A Nanobody Against an IS200/IS605 Family Transposase, Followed Mutation by Mutation

The target is an IS200/IS605 family transposase from Weissella cibaria; the sequence used may be a single domain of it.

Target sequence: MVWVTKYRKPVFTTPKLVQDMKDAINCLADNHDVEIQSMKVMPDHVHLLVSFKPKLAPADVVKILKGSSARLWFTAHPETKRKLWGGHLWSPSYYIGMLG

Starting nanobody sequence: QVQLVESGGGSVQPGESLRLSCQASGRISSFAITAWYRQAPGKQRELVARIFFNGDPDYGDSAWGRFTISRDNTRNTVYLQMTSLNVEDTAVYYCNGERIDLRNPNRLDDYWGRGTQVTVSS

This is the structural model for those sequences.
Amino acid sequence: MVWVTKYRKPVFTTPKLVQDMKDAINCLADNHDVEIQSMKVMPDHVHLLVSFKPKLAPADVVKILKGSSARLWFTAHPETKRKLWGGHLWSPSYYIGMLG
Amino acid sequence: QVQLVESGGGSVQPGESLRLSCQASGRISSFAITAWYRQAPGKQRELVARIFFNGDPDYGDSAWGRFTISRDNTRNTVYLQMTSLNVEDTAVYYCNGERIDLRNPNRLDDYWGRGTQVTVSS
């Protein structure tokens, strides 16, 4: 799973900011039927390998993780909302590839 | 059902310290926010301290400079270290947790402990 920041702005520009996004995604996975197999946070995008039960549609998992990670991010970092036009952390698009 | 259980309350003299613990029956790391509130007799419940999912703390006016919130994910516990206690800190202290549910991501599930009494008297 891959999605990018709004207008590809470099948001995750320090080790702390990278770890904060990792912590947000892990918090969401810890509470749900989604397991993070690997995660890479780049300054302007995230790349996830996840596993989950077949009862969950892959597109719904992406939308929930993407939307909820933005909500958690703005809770801890309200200042980034002013930097991102329209108050959105992520661009509307994403890429998802299945394994098996 | 997630349960939050407070411990570490008691009676102390002014100037002394206490450490409160809040242990979760589920994973504490799944809470977006974990917090300590307090309520003295005849007063409204007030925020003392909270810790966000990333470990960053935020403190209410009453706690500034004297209290420290921390989280230990391996022990499933959130702590409130209270120092320089005075009689105005006498209250029931409550643990609170807020979680996002993936099934309803716009909802926050809110969980409260039953509280632990802290009494500061000479």

Every structure and every binding effect described here was computed, not measured. Residues are numbered sequentially along each chain as shown, not by an antibody scheme.

The first step tests p.Asp101Ser/p.Leu108Phe, two mutations in CDR3 of the nanobody. In the starting design, which serves as the first reference, Asp101 has no steady contact with the target, while Leu108 packs against the target's Arg71. The predicted affinity is essentially unchanged, so the reference stays as it is. Ser101 is as uninvolved as Asp101 was. Phe108 loses the packing on Arg71 and only grazes the target's Leu72 and Thr75, and the binder's Leu102 no longer packs on the target's Ile64. A larger ring at 108 evidently does not guarantee a larger contact.

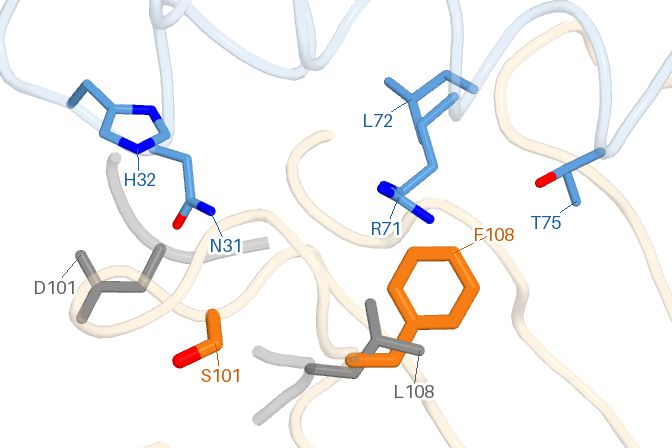
Close-up of p.Asp101Ser/p.Leu108Phe with the old side chain in gray, the new one in orange and target residues, including Arg71, Leu72 and Thr75, in blue. Throughout, dashed lines are the polar contacts of just the one model drawn; the text follows the consensus of the predictions, so the two can differ.

Step 2 makes p.Phe53Ile/p.Pro105Ile on the same reference. Phe53, in CDR2, is the most deeply engaged side chain of the binder: it packs on the target's Asp23, Ala24, Cys27, Leu72 and Ala76. Pro105, in CDR3, offers a hydrogen bond from its backbone to the target's Arg71. The double mutant is predicted to bind far worse, and the model no longer settles on a reliable placement, so there are no new contacts to read. Isoleucine is greasy but has no aromatic ring, which may leave the Phe53 site poorly filled. The pair was tested together, so the share of each mutation is unknown.

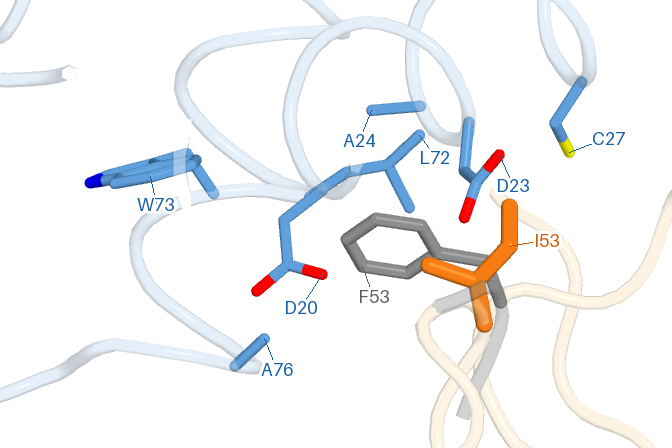
Close-up of p.Phe53Ile near the target's Asp23, Ala24, Cys27, Leu72 and Ala76.

Step 3 tries p.Asn54Asp/p.Leu102Phe. Asn54, beside Phe53 in CDR2, hydrogen-bonds to the target's Asp20 and packs on it. Leu102, in CDR3, packs on the target's His32 and Ile64, and its backbone hydrogen-bonds to His32. Here the modelled interaction becomes much weaker, with no dependable pose, and the reference is kept. One likely contributor is charge: Asp54 would bring a negative side chain up to the negative Asp20, where the neutral asparagine could hydrogen-bond. What Phe102 contributes cannot be separated out.

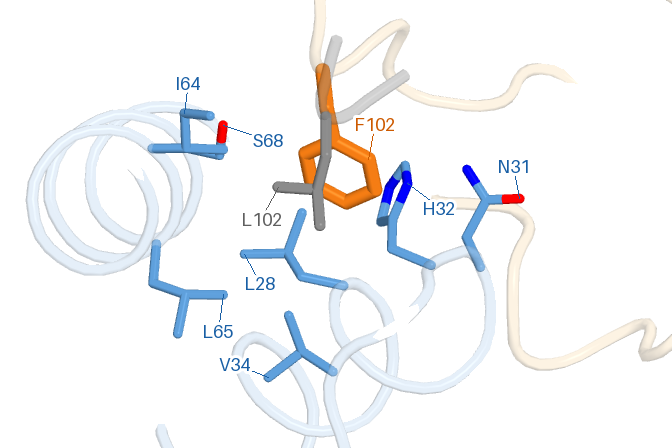
Close-up of p.Leu102Phe, laid onto the earlier design's pose, with the target's Asn31, His32 and Ile64 among the residues drawn.

Step 4 combines p.Ala32Ile/p.Phe53Pro. Ala32, in CDR1, only brushes the target's Cys27 and Leu72, whereas Phe53 holds the broad contact already described. This variant is expected to reduce affinity severely, and the prediction again fails to place the binder convincingly. Proline is small and lacks the aromatic ring, so it probably cannot replace the packing of Phe53. Whether the bulkier Ile32 does harm of its own is left open.

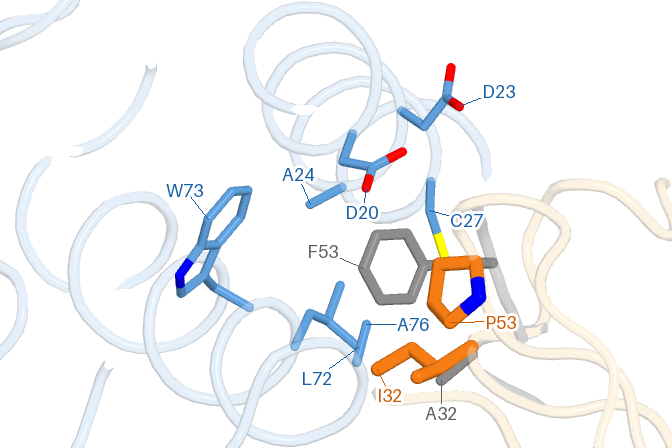
Close-up of p.Ala32Ile/p.Phe53Pro, laid onto the earlier design's pose, near the target's Cys27, Leu72 and Ala76.

Step 5 returns to CDR3 with p.Leu102Arg/p.Leu108Trp. Leu102 still packs on the target's His32 and Ile64 and bonds to His32 through its backbone; Leu108 still packs on Arg71. This time binding is predicted to strengthen, and both mutations are carried forward into a new reference. Arg102 gives up the greasy contacts and instead forms a salt bridge with the target's Asp33, hydrogen-bonds to the backbone of Asn31 and packs on Asn31. Trp108 lies lightly against Arg71, Leu72 and Thr75, while the binder's Ala32 now packs on Leu72 and its Ile33 on Thr75. The opposite charges of Arg102 and Asp33 offer a plausible reason for the gain, though Trp108 may share in it.

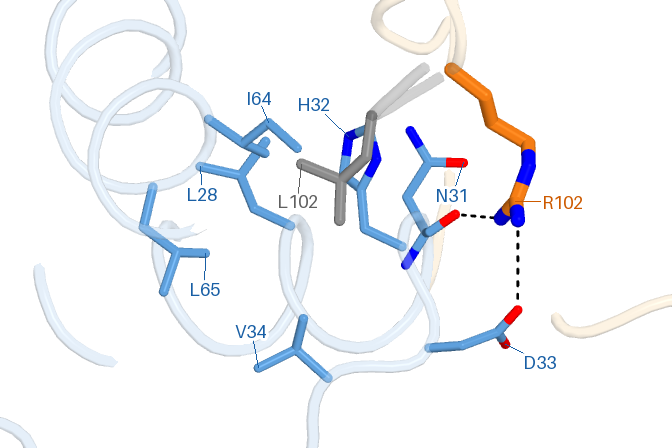
Close-up of p.Leu102Arg with the target's Asn31, His32, Asp33 and Ile64 among the residues drawn.

Step 6 changes two neighbours in CDR2, p.Asn54Asp/p.Asp56Ser. In the reference, Asn54 bonds to the target's Asp20, and Asp56 forms a salt bridge with the target's Lys16, even though it also lies near the like-charged Asp20. The pair is predicted to weaken binding drastically, with the pose lost, and neither change is kept. The charges suggest why: Asp54 adds a negative group close to Asp20, and Ser56 has no charge with which to hold Lys16. Either could be the main cause.

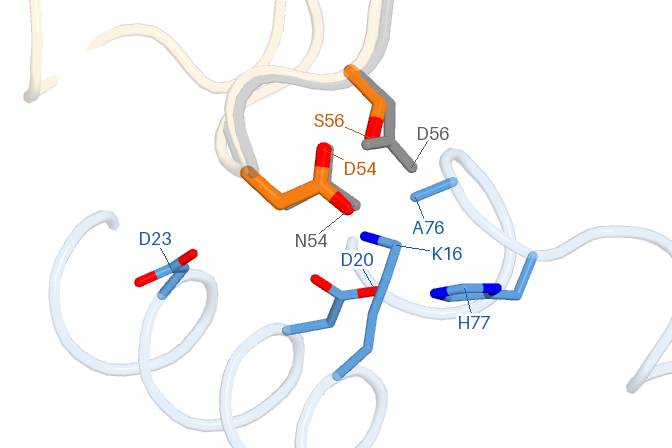
Close-up of p.Asn54Asp/p.Asp56Ser, laid onto the earlier design's pose, near the target's Lys16, Asp20 and Asp23.

Step 7 tests p.Ser29Asp/p.Arg107Trp. Ser29, in CDR1, hydrogen-bonds to the target's Asp30; Arg107, in CDR3, lies only loosely against Arg71 of the target. The computed interaction collapses, and no trustworthy arrangement emerges, so the reference stands. Asp29 would set a negative charge against the negative Asp30, a likely source of repulsion. Trp107 remains a second suspect that this pairing cannot clear.

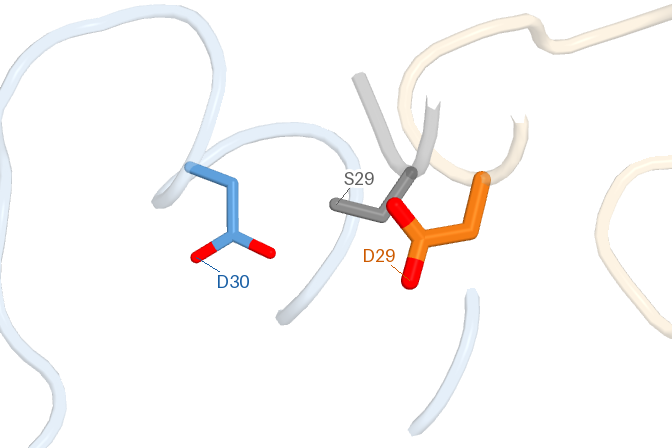
Close-up of p.Ser29Asp next to the target's Asp30.

Step 8 makes the milder-looking pair p.Ser29Asn/p.Ile100Leu. Ser29 has its hydrogen bond to the target's Asp30. Ile100, in CDR3, packs on the target's Ser68, Arg71 and Leu72 and hydrogen-bonds to Asn31 through its backbone. The variant is predicted to bind worse, though the pose survives. Asn29 keeps the bond to Asp30, and Leu100 keeps every listed contact of Ile100. The one loss is the packing of the binder's Ser30 on Asp30, which seems a thin explanation; the contacts do not really account for the drop.

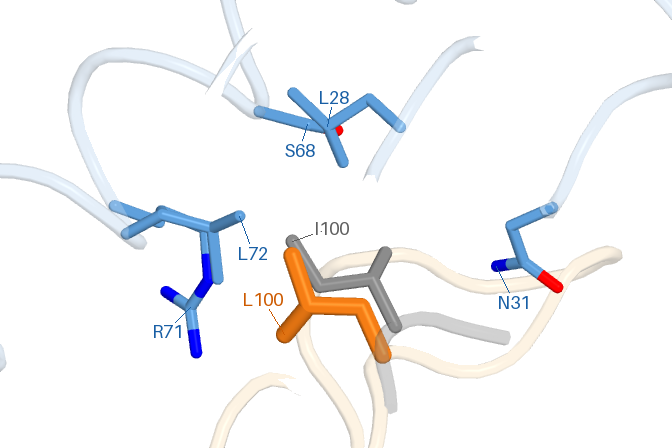
Close-up of p.Ile100Leu with the target's Asn31, Ser68, Arg71 and Leu72 among the residues drawn.

Step 9 alters adjacent CDR2 residues, p.Phe52Lys/p.Phe53Tyr. Phe52 packs on the target's Thr75, and Phe53 fills its site among Asp23, Ala24, Cys27, Leu72 and Ala76. The modelled interaction gets weaker, and the reference is retained. Lys52 shifts its packing to Ala76. Tyr53 keeps most of the old contacts but loses Cys27, and the binder's Ile33 lets go of Thr75. Tyrosine keeps the ring but adds a polar group, which may suit this largely greasy site less well; the charged Lys52 could matter equally.

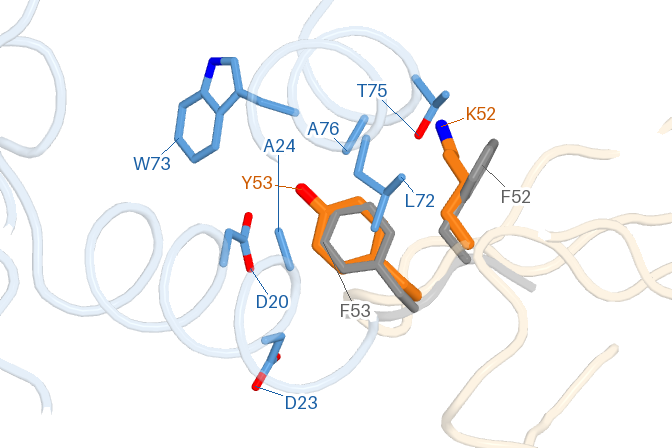
Close-up of p.Phe52Lys/p.Phe53Tyr near the target's Asp23, Ala24, Leu72, Thr75 and Ala76.

Step 10 pairs p.Ser29Phe with p.Ile100Leu. Again Ser29 supplies a hydrogen bond to the target's Asp30, and Ile100 packs on Ser68, Arg71 and Leu72. Predicted affinity falls, and neither mutation is adopted. Phe29 packs on the target's Asn26 and Cys27 but cannot make the side-chain hydrogen bond to Asp30. Leu100 repeats the contacts of Ile100. Trp108 gains packing on Thr75, yet Ser30 leaves Asp30, Ile33 leaves Thr75 and Phe53 leaves Cys27. Exchanging a polar side chain for a greasy one beside a charged aspartate is a reasonable suspect.

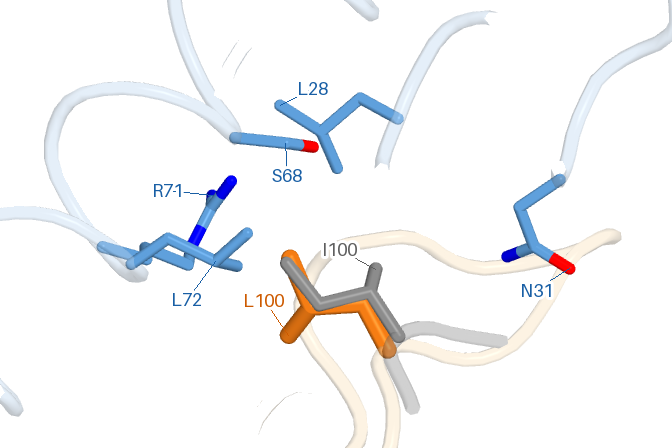
Close-up of p.Ile100Leu, from the variant that also carries p.Ser29Phe, near the target's Asn31, Ser68, Arg71 and Leu72.

Step 11 introduces two positive charges in CDR2, p.Phe53Arg/p.Asp56Lys. Phe53 provides its wide packing on the target, and Asp56 its salt bridge with Lys16. The result is predicted to be far weaker binding, without a credible pose. Lys56 would face Lys16 with the same charge instead of the opposite one, and Arg53 would bring charge to a site that held a greasy ring. Both changes look unfavourable, but their effects are not separated.

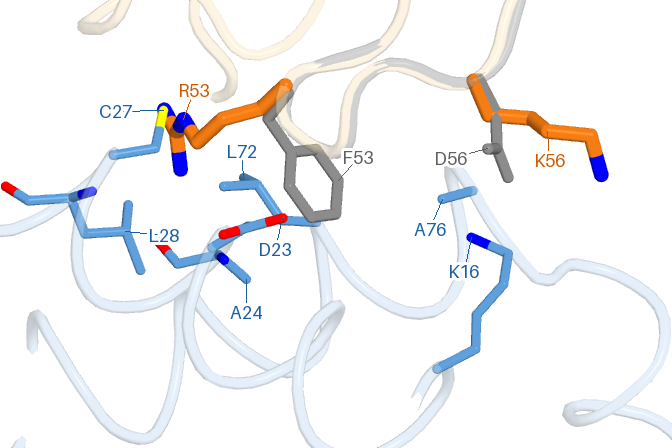
Close-up of p.Phe53Arg/p.Asp56Lys, laid onto the earlier design's pose, near the target's Lys16, Asp23, Ala24, Cys27 and Leu72.

Step 12 tests p.Phe52Leu/p.Pro105Leu. Phe52 packs on the target's Thr75, and Pro105 contributes its backbone hydrogen bond to Arg71. The pair is expected to enhance affinity, and both leucines enter the reference. Leu52 packs on Ala76 as well as Thr75. Leu105 retains the backbone bond and adds packing on the target's Lys63 and Ile64. The extra greasy contact at both positions probably helps, though nothing shows which leucine matters more.

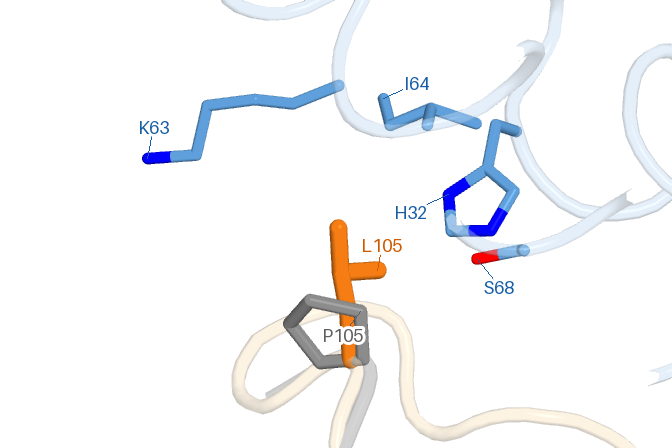
Close-up of p.Pro105Leu with the target's His32, Lys63, Ile64 and Ser68.

Step 13 applies p.Phe53Val/p.Arg99Tyr to this new reference. Phe53 retains its five-residue contact, while Arg99, in CDR3, only skims the target's Asn31. Binding is predicted to be much worse, and the model loses confidence in where the binder sits. Valine is smaller than phenylalanine and not aromatic, so it would probably underfill the site. The role of Tyr99 cannot be judged from this pair.

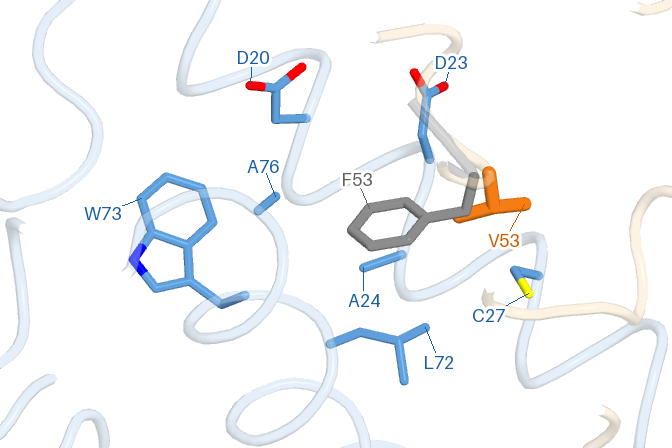
Close-up of p.Phe53Val, laid onto the earlier design's pose, near the target's Asp23, Ala24, Cys27, Leu72 and Ala76.

Step 14 makes p.Ala32Met/p.Leu52Thr. Ala32 now packs on the target's Leu72, and Leu52 on Thr75 and Ala76. The modelled interaction weakens sharply, with no reliable pose, and the reference is unchanged. Thr52 is smaller and more polar than leucine, which may cost greasy packing. Met32 is much larger than alanine and might not fit as closely, but the two possibilities remain entangled.

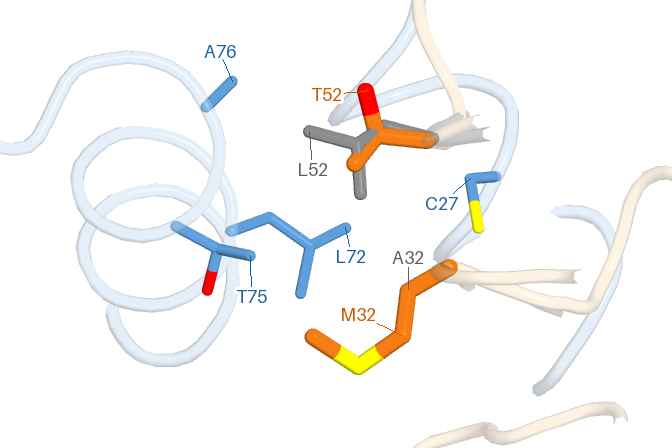
Close-up of p.Ala32Met/p.Leu52Thr near the target's Cys27, Leu72, Thr75 and Ala76.

Step 15 turns to CDR1 with p.Phe31Leu/p.Ile33Thr. Both old residues touch the target only lightly, Phe31 at Cys27 and Ile33 at Thr75. The double mutant is predicted to bind worse, so the reference is kept. Leu31 preserves the slight contact with Cys27, while Thr33 has no steady contact at all. Losing a greasy side chain at 33 may contribute, but such faint contacts explain the result only partly.

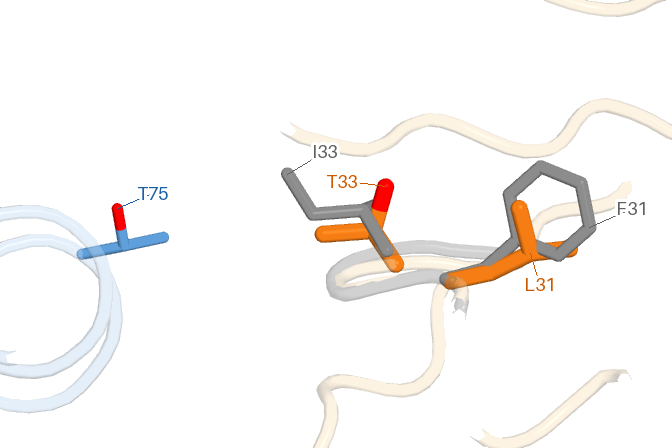
Close-up of p.Phe31Leu/p.Ile33Thr near the target's Thr75.

Step 16 changes p.Leu52Glu/p.Phe53Met. Leu52 packs on the target's Thr75 and Ala76, next to the extensive contact of Phe53. A severe loss of affinity is predicted, and the pose is no longer dependable. Glu52 would put a negative charge where a greasy side chain packs, and Met53, though greasy, lacks the ring. Either change may be enough, but the pair does not tell.

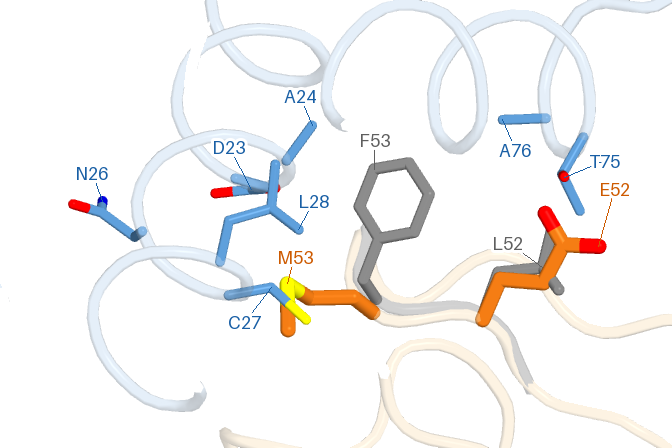
Close-up of p.Leu52Glu/p.Phe53Met, laid onto the earlier design's pose, near the target's Asp23, Ala24, Cys27, Thr75 and Ala76.

Step 17 combines p.Ser30Val/p.Arg99Phe. Ser30, in CDR1, packs on the target's Asp30 and Asn31; Arg99 lies lightly on Asn31. The variant is predicted to bind far worse, although a pose can still be read. Val30 only grazes Cys27, Asp30 and Asn31, while Phe99 packs on Asn31 and Trp108 on Arg71. Against this, Ser29 loses its hydrogen bond to Asp30, Phe53 its contact with Cys27 and Ile100 its contact with Leu72. A bulkier, greasy residue at 30 may disturb the polar contacts around Asp30, but Phe99 could be responsible too.

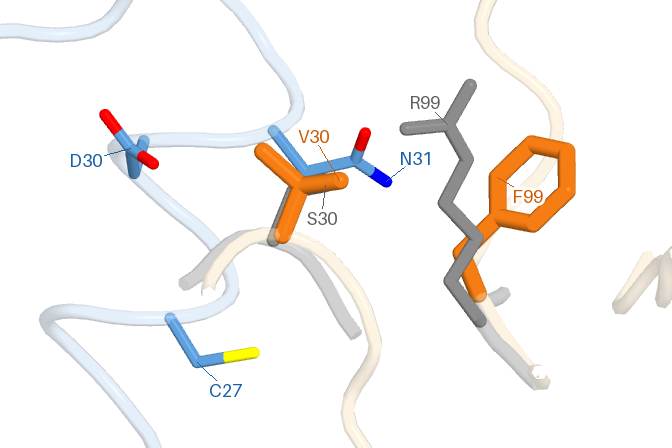
Close-up of p.Ser30Val/p.Arg99Phe with the target's Cys27, Asp30 and Asn31.

Step 18 tests p.Ser30Gly/p.Ile100Gln. Ser30 packs on the target's Asp30 and Asn31; Ile100 packs on Leu72 and hydrogen-bonds to Asn31 through its backbone. Binding is predicted to improve, and both mutations join the reference. Gly30 forms a backbone hydrogen bond to Asp30. Gln100 keeps the backbone bond to Asn31, adds hydrogen bonds to His32 and Ser68, and packs on His32. The binder's Arg27 gains a salt bridge with Asp33 and a hydrogen bond to the backbone of Asp30, and Asn54 packs on Asp23. The cost is the contact of Ile100 with Leu72 and the backbone bond from Asn106 to Arg71. The polar side chain of Gln100 probably suits His32 and Ser68, but Gly30 may contribute as much.

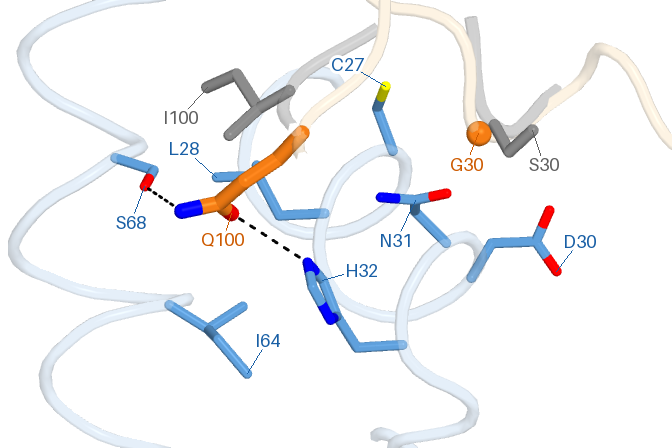
Close-up of p.Ser30Gly/p.Ile100Gln with the target's Asp30, Asn31, His32 and Ser68 among the residues drawn.

The reference after step 18 is the best design overall. It carries p.Ser30Gly/p.Phe52Leu/p.Ile100Gln/p.Leu102Arg/p.Pro105Leu/p.Leu108Trp, and is predicted to bind far better than the starting nanobody, with a confidently modelled interface.

Best design sequence: QVQLVESGGGSVQPGESLRLSCQASGRISGFAITAWYRQAPGKQRELVARILFNGDPDYGDSAWGRFTISRDNTRNTVYLQMTSLNVEDTAVYYCNGERQDRRNLNRWDDYWGRGTQVTVSS

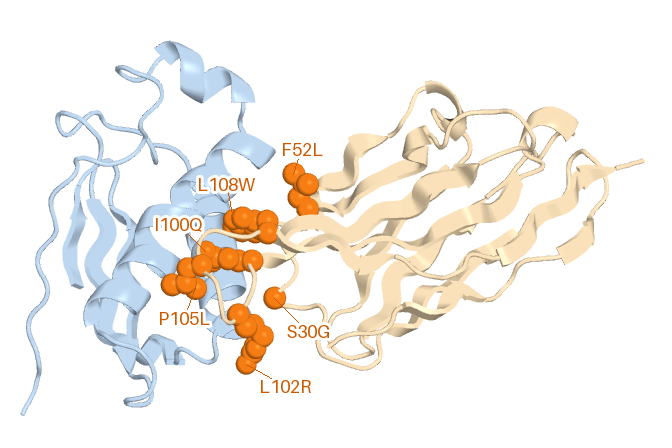
The whole final complex, with the target in pale blue, the binder in pale orange and the side chains that differ from the start shown as orange spheres.

Taken together, the predictions favour a binder that sets a greasy centre between charged and polar edges. At the centre, position 53 wants phenylalanine, against the target's Ala24, Cys27, Leu72 and Ala76. Every replacement tried there came out worse, and tyrosine, the only other aromatic, was less damaging than the rest, though each had a partner mutation. Position 52 favours leucine over lysine, threonine or glutamate, and 105 accepts leucine, which reaches Lys63 and Ile64. Alanine at 32 is best left small, as far as paired tests can show.

Around that centre, charge should be matched. Asp56 suits the target's Lys16, and Arg102 and Arg27 suit its Asp33. Asn54 pairs well with Asp20, whereas aspartate at 54 failed in both pairs that included it. Near Asp30, serine at 29 is the safest choice seen, and glycine at 30 looks better than valine. At 100, the polar glutamine is favoured for His32 and Ser68, while leucine brought no gain. Tryptophan at 108 belongs to the improved design, but its own share is unproven.

The things to avoid are negative charge next to Asp20 or Asp30, positive charge facing Lys16, and loss of the aromatic ring at 53. Since all the mutations were tested in pairs, these remain predicted preferences, and single mutations would be needed to confirm each one.